# Substitutions in a minibinder against a cyanobacterial nucleotidyltransferase

The target, a putative nucleotidyltransferase from Cyanophyceae (possibly one domain of it): MAIQKLPLNRELPIELPPAKMAEFCQRWKVEEFYLFGSVLREDFRPDSDIDVMVKFKPNAGWGLLEIVRMKRELETWLERPVDLITKKAIEQSPNWIRQQEILETAQMIYVAG

The starting design, a 64-residue minibinder with three helices: SEEEYREEIEYMFYPGNLEELEEQFRRLERELENDGDLDEEEYEIAKELIRALKEMIREMERRR

The site on the target centred on a helix running from Leu64 to Arg72, with a short loop, Gly61 to Gly63, leading into it. Nearby lay a strand, Asp83 to Thr86, followed by Lys88, Ala89, Gln92 and Pro94. The surface mixed hydrophobic side chains with charged ones and exposed backbone.

All structures and changes in binding described here were computed, and none was checked by measurement. Each variant was built from the best design so far, the incumbent, and compared with it.

## Around the start of the target helix

Predicted binding by the Glu31Val variant resembled that of the incumbent. In the binder's helix 2, Glu31 had sat close to a like charge, the target's Glu66. Valine removed that pairing but only grazed the target's Leu65. Any repulsion was presumably mild, as it often is where water can screen the charges, and the starting design stayed in place.

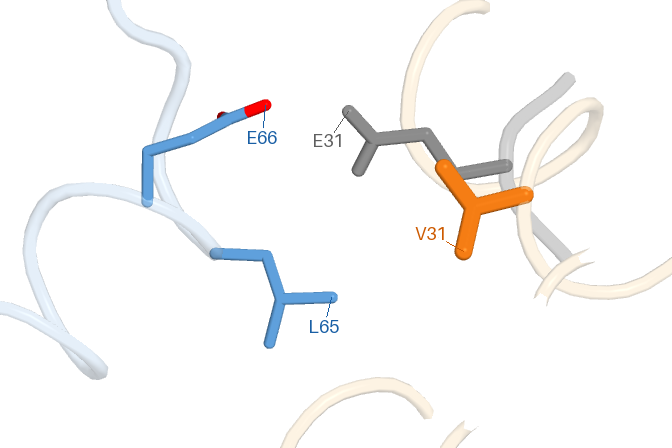
Glu31Val near the target's Leu65 and Glu66, with the old side chain in gray, the new one in orange and target residues in blue. Each close-up shows one of several predicted models, with close polar atoms joined by dashes; a bond that most other predictions lack is treated as absent in the text.

The computed effect of Phe13His/Tyr14Glu on binding was neutral. At the end of the binder's helix 1, histidine leaned against the target's Leu64 as phenylalanine had. In the following loop, Tyr14 had rested on the target's Gln92 and Pro94, while glutamate reached only Gln92. The binder's Pro15 picked up both, and its Met12 traded a backbone hydrogen bond to the target's Thr86 for a packing contact. Gains and losses may have cancelled, and neither substitution was kept.

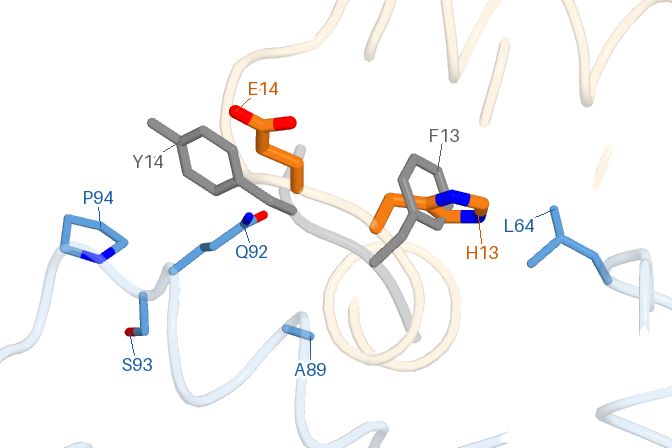
Phe13His/Tyr14Glu with the target's Leu64, Ala89, Gln92, Ser93 and Pro94.

The Leu53Gln variant was predicted to be by far the weaker binder. Leu53, in the binder's helix 3, had lain against the target's Leu64. With glutamine, the complex could not be modelled with confidence, so there were no new contacts to interpret. A polar amide is costly to bury among hydrocarbon side chains, and it may have disturbed the interface, the binder's own core or both. Leucine stayed.

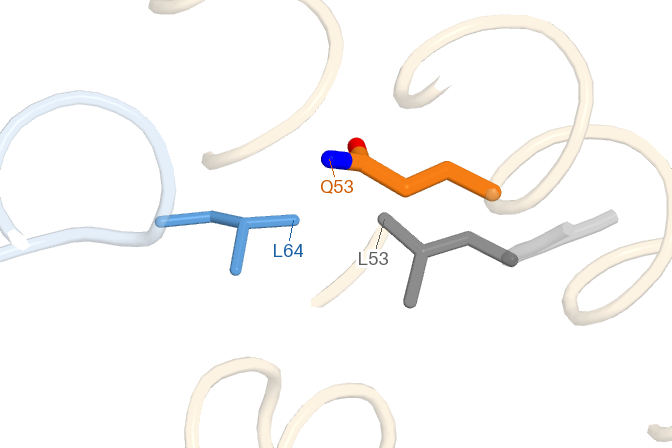
Leu53Gln beside the target's Leu64.

## Helix 1 and the loop beyond it

The Glu8Phe/Tyr11Lys variant was expected to show stronger binding than the incumbent, and it replaced the starting design. The binder's Glu8 had formed a salt bridge with the target's Lys71. Phenylalanine gave that up and settled against Leu64, Ile67 and Val68, a hydrophobic face of the target helix well suited to an aromatic ring.

At binder position 11, lysine kept tyrosine's contact with the target's Ile85 and the backbone-to-backbone hydrogen bond with Thr86. It added a salt bridge to the target's Asp83 and further hydrogen bonding to Thr86, while the binder's Met12 gained contact with Leu84 and Ile85 on the same strand. Because the substitutions came together, neither could take the credit alone.

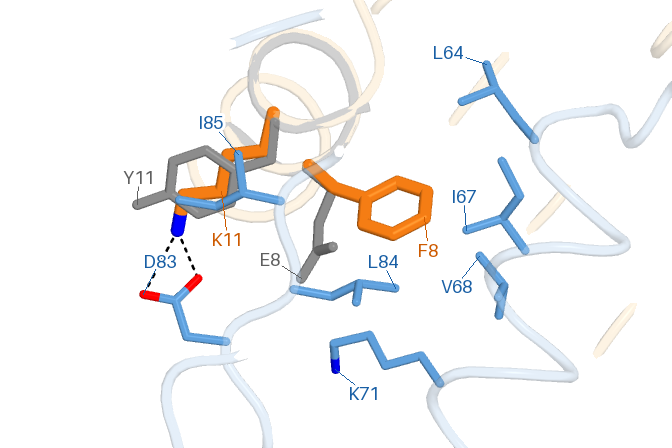
Glu8Phe/Tyr11Lys with the target's Leu64, Ile67, Val68, Lys71, Asp83, Leu84 and Ile85.

With Tyr14Trp, the binder was expected to bind about as tightly as before. Where tyrosine had met the target's Gln92 and Pro94, the larger ring also covered Ala89 and Ser93 and made a hydrogen bond to the backbone of Gln92. The contacts did not explain why this brought no gain, and tryptophan was not adopted.

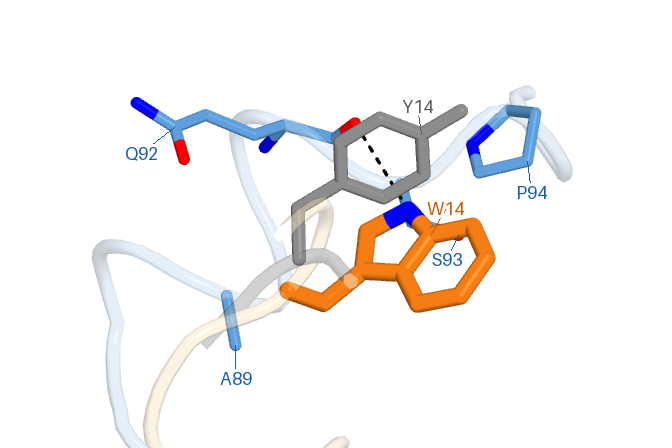
Tyr14Trp with the target's Ala89, Gln92, Ser93 and Pro94.

Modelled binding by the Lys11Leu variant trailed that of the incumbent. Leucine preserved the contact with the target's Ile85 and the hydrogen bonds to Thr86, but it could not pair with Asp83. New salt bridges from the binder's Asp39 and Glu42 to the target's Arg72 did not make up the difference. This suggested that the charge of Lys11 mattered. Lysine, which was retained, can lay its hydrocarbon stem along an isoleucine while its tip reaches an acid.

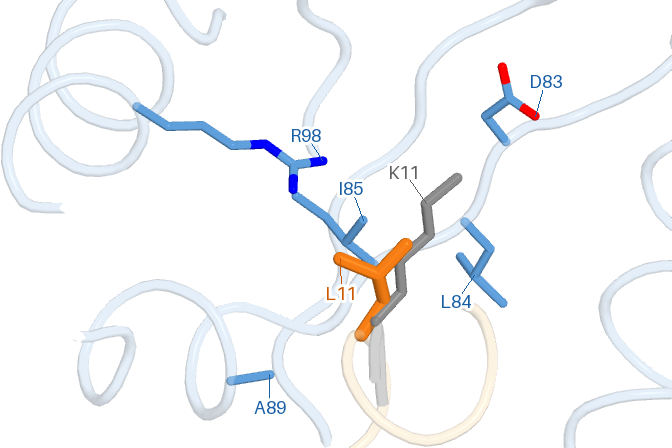
Lys11Leu with the target's Asp83, Leu84, Ile85, Ala89 and Arg98.

## Facing the target's Leu64, Leu65 and Val68

The predicted effect of Leu49Phe on binding was favorable, and this variant became the incumbent. From the binder's helix 3, Leu49 had only brushed the target's Leu64 and Val68. Phenylalanine pressed against both and reached Leu65 too. The binder's Met12 lost contact with the target's Leu64, and its Ile45 with Val68, but the broad ring apparently more than compensated by filling space that leucine had left open.

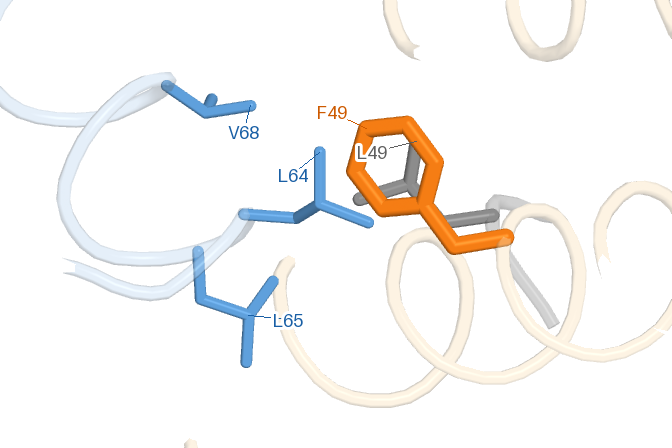
Leu49Phe with the target's Leu64, Leu65 and Val68.

The Leu28Phe variant came out as the weaker binder in the modelling. Leu28, in the binder's helix 2, had rested on the target's Leu65. Phenylalanine touched both Leu64 and Leu65, and the binder's Met12 regained Leu64. However, the binder's Ala46 and Phe49 both lost hold of Leu65. The extra bulk probably crowded helix 3 away from that residue, so Leu28 stayed.

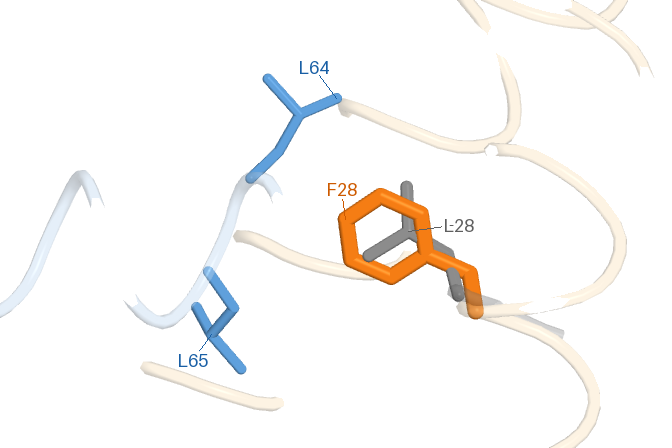
Leu28Phe with the target's Leu64 and Leu65.

The Phe49Asn variant was expected to bind far more weakly than the incumbent. Of the target's Leu64, Leu65 and Val68, all covered by the ring, asparagine reached only Leu64. The binder's Gln24 also stopped packing against Leu64, and its Ile45 shifted from Leu65 to Val68. New contacts from the binder's Phe13 to the target's Ile67, and from Glu31 to Leu65, did not rescue it. Asparagine seemed too small and too polar for this patch, and it was dropped.

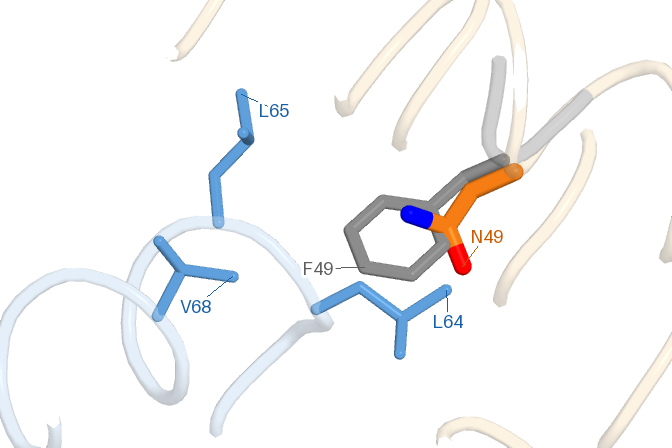
Phe49Asn with the target's Leu64, Leu65 and Val68.

## The binder's loops and helix 2

With Pro15Leu, the binder was predicted to bind just as tightly. Neither residue held a steady contact with the target from this loop position in these models. Losing proline's backbone constraint made no evident difference either, and the incumbent was unchanged.

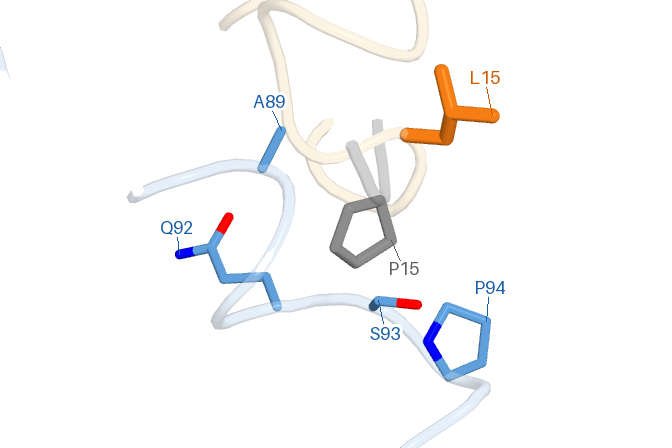
Pro15Leu near the target's Ala89, Gln92, Ser93 and Pro94.

Computed binding by the Leu28Phe/Asp37Glu variant fell short of the incumbent's. This time the ring at binder position 28 met the target's Leu64 in place of Leu65. In the binder's loop before helix 3, Asp37 had skimmed the target's Arg69, and glutamate found no lasting partner. The binder's Met12 gained the target's Leu64 and its Glu42 gained Leu65, but Ala46 and Phe49 again lost Leu65. Since Leu28Phe alone had fared similarly, it was the likelier cause. Neither substitution was carried forward.

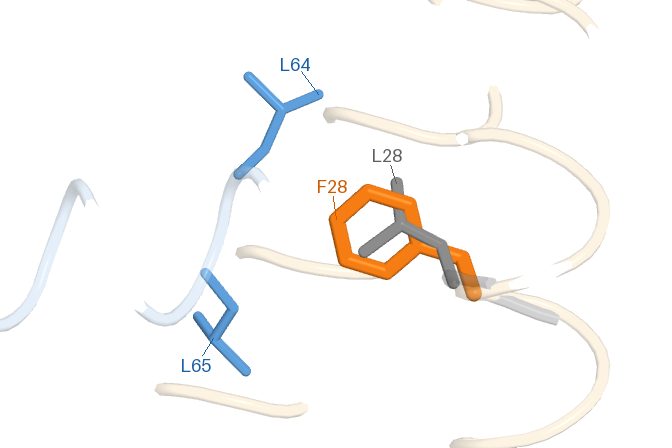
Leu28Phe, from the Leu28Phe/Asp37Glu variant, with the target's Leu64 and Leu65.

The modelled effect of Tyr14Gly on binding was favorable, making this the new incumbent. By now the binder's Tyr14 made only glancing contact with the target's Lys88 and Gln92, and glycine came just within reach of Ala89 and Gln92. These contacts did not account for the gain. Glycine allows backbone angles that other residues resist, so it may have relaxed the loop. That would fit the lack of benefit from tryptophan, or from glutamate alongside His13, though both were tried in earlier backgrounds.

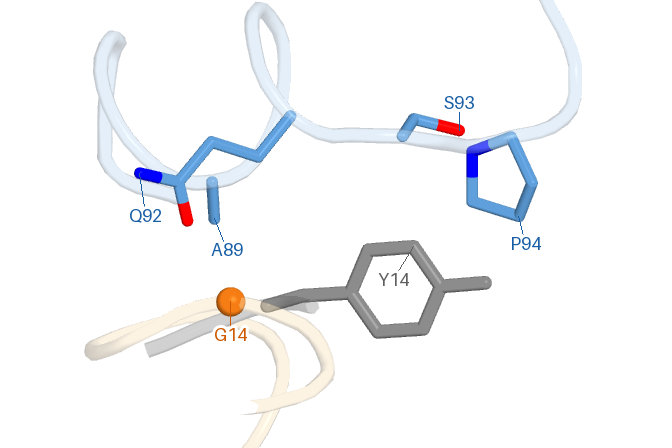
Tyr14Gly near the target's Ala89, Gln92, Ser93 and Pro94.

## Helix 3 and the charged rim

The Glu40Arg variant was predicted to be neither stronger nor weaker toward the target. Early in the binder's helix 3, neither side chain engaged the target steadily, which probably explained why reversing the charge mattered so little. The binder's Met12 lost its packing against the target's Thr86 without evident cost. Glu40 remained.

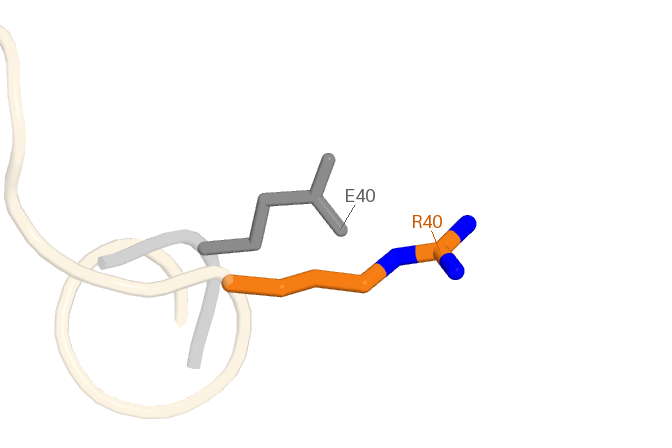
Glu40Arg, with no target residue close enough to be drawn.

The Glu41Asp variant was expected to show binding on par with the incumbent. The binder's Glu41 had made a salt bridge to the target's Arg72, and aspartate, one carbon shorter, made it too. Arginine's long, flexible side chain could presumably accommodate either acid. The substitution was not kept.

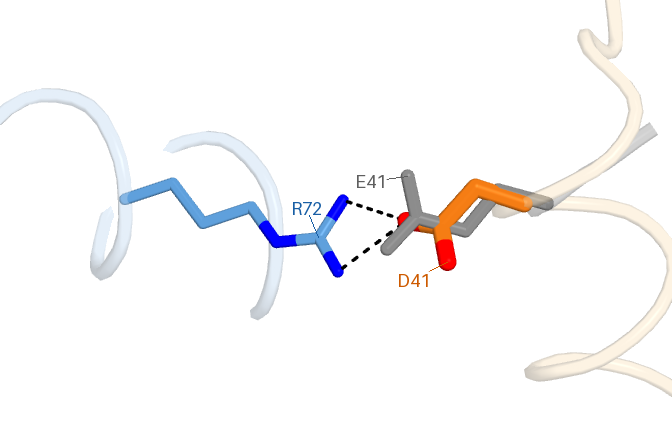
Glu41Asp with the target's Arg72.

With Glu31Arg/Glu41Asp, the binder was again expected to bind about as tightly. The binder's Glu31 had only grazed the target's Leu65. Arginine formed a salt bridge with the target's Glu66 but also came close to the like-charged Arg69. The binder's Asp41 kept the bridge to Arg72 and its Asp37 gained one to Arg69, while its Arg27 lost contact with the target's Gly63. With opposite charges so near each other on the target, attraction and repulsion may have balanced. The incumbent stood.

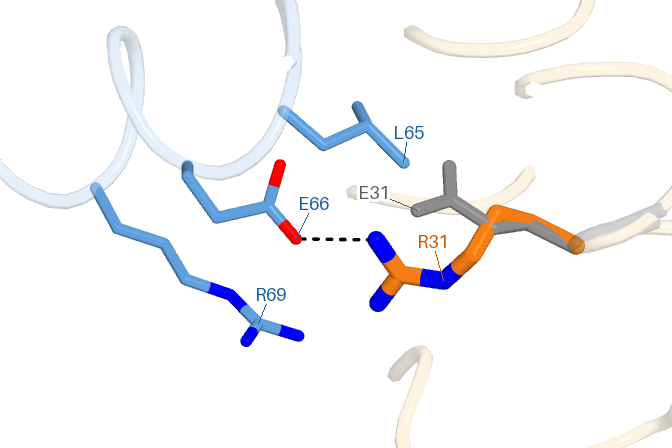
Glu31Arg, from the Glu31Arg/Glu41Asp variant, with the target's Leu65, Glu66 and Arg69.

Predicted binding by the Arg51Lys variant matched that of the incumbent. The swap conserved a positive charge at a position in the binder's helix 3 where neither residue made steady contact with the target. Arg51 was left in place.

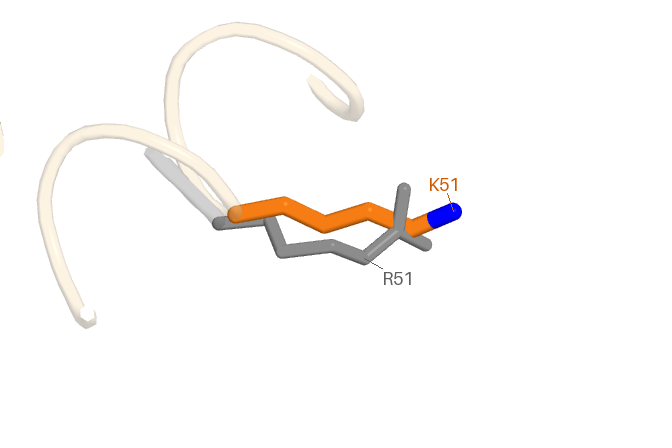
Arg51Lys, with no target residue near enough to be shown.

The computed effect of Phe49Ala on binding was strongly detrimental. In the incumbent, the binder's Phe49 lay against the target's Leu64 and Val68, whereas alanine scarcely reached Leu64. The binder's Gln24 and Ala46 lost their packing against the target's Leu64 and Leu65 respectively, although its Phe13 gained Ile67. Alanine is nonpolar and favors helices, so this loss pointed to size. Together with leucine and asparagine, it suggested that the position needed hydrophobic bulk, and Phe49 stayed.

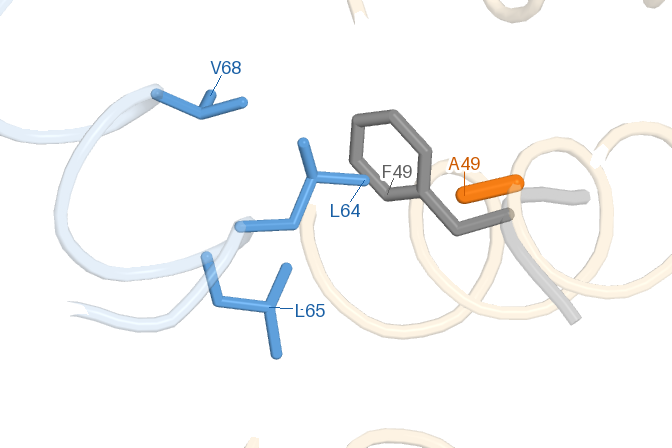
Phe49Ala with the target's Leu64, Leu65 and Val68.

## The whole interface

The best design overall carried Glu8Phe/Tyr11Lys/Tyr14Gly/Leu49Phe. It was predicted to bind far better than the starting design, and its interface was modelled with confidence.

Its sequence was: SEEEYREFIEKMFGPGNLEELEEQFRRLERELENDGDLDEEEYEIAKEFIRALKEMIREMERRR

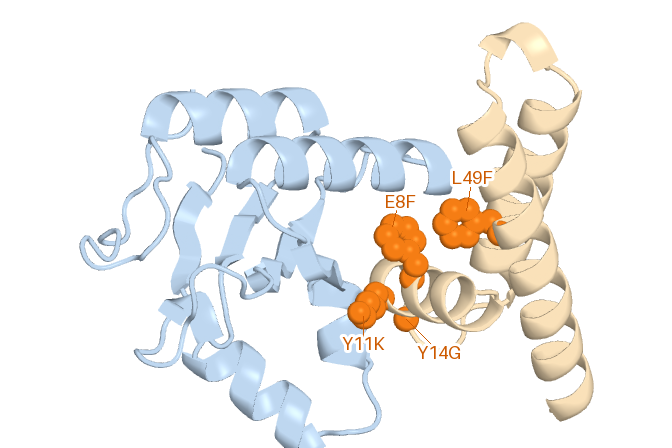
The final complex, with the target in pale blue, the binder in pale orange and the side chains that differ from the start as orange spheres.

The predictions favored, above all, close hydrophobic cover for the target's Leu64, Leu65, Ile67 and Val68. That meant a large nonpolar side chain at binder position 49, with phenylalanine the best of those tried, and leucine at 28 and 53. Phe8 covered the same target helix, although its contribution was never isolated. Along the target's strand, the models favored Lys11, paired with Asp83 and hydrogen-bonded to Thr86, with Met12 packed alongside. In the loop that followed, they preferred glycine at binder position 14.

Around this centre, the binder's Gln24 and Arg27 made hydrogen bonds to the target's backbone. Its Glu20, Arg27, Glu41 and Glu42 formed salt bridges with the target's Lys88, Glu66, Arg72 and Arg69 respectively. Of these binder residues only Glu41 was varied, and either acid served. The substitutions tried at binder positions 15, 31, 40 and 51 made little predicted difference.

What the predictions advised against in the binder was a small or polar residue at 49, a polar one at 53, an aromatic ring at 28, and giving up the positive charge at 11.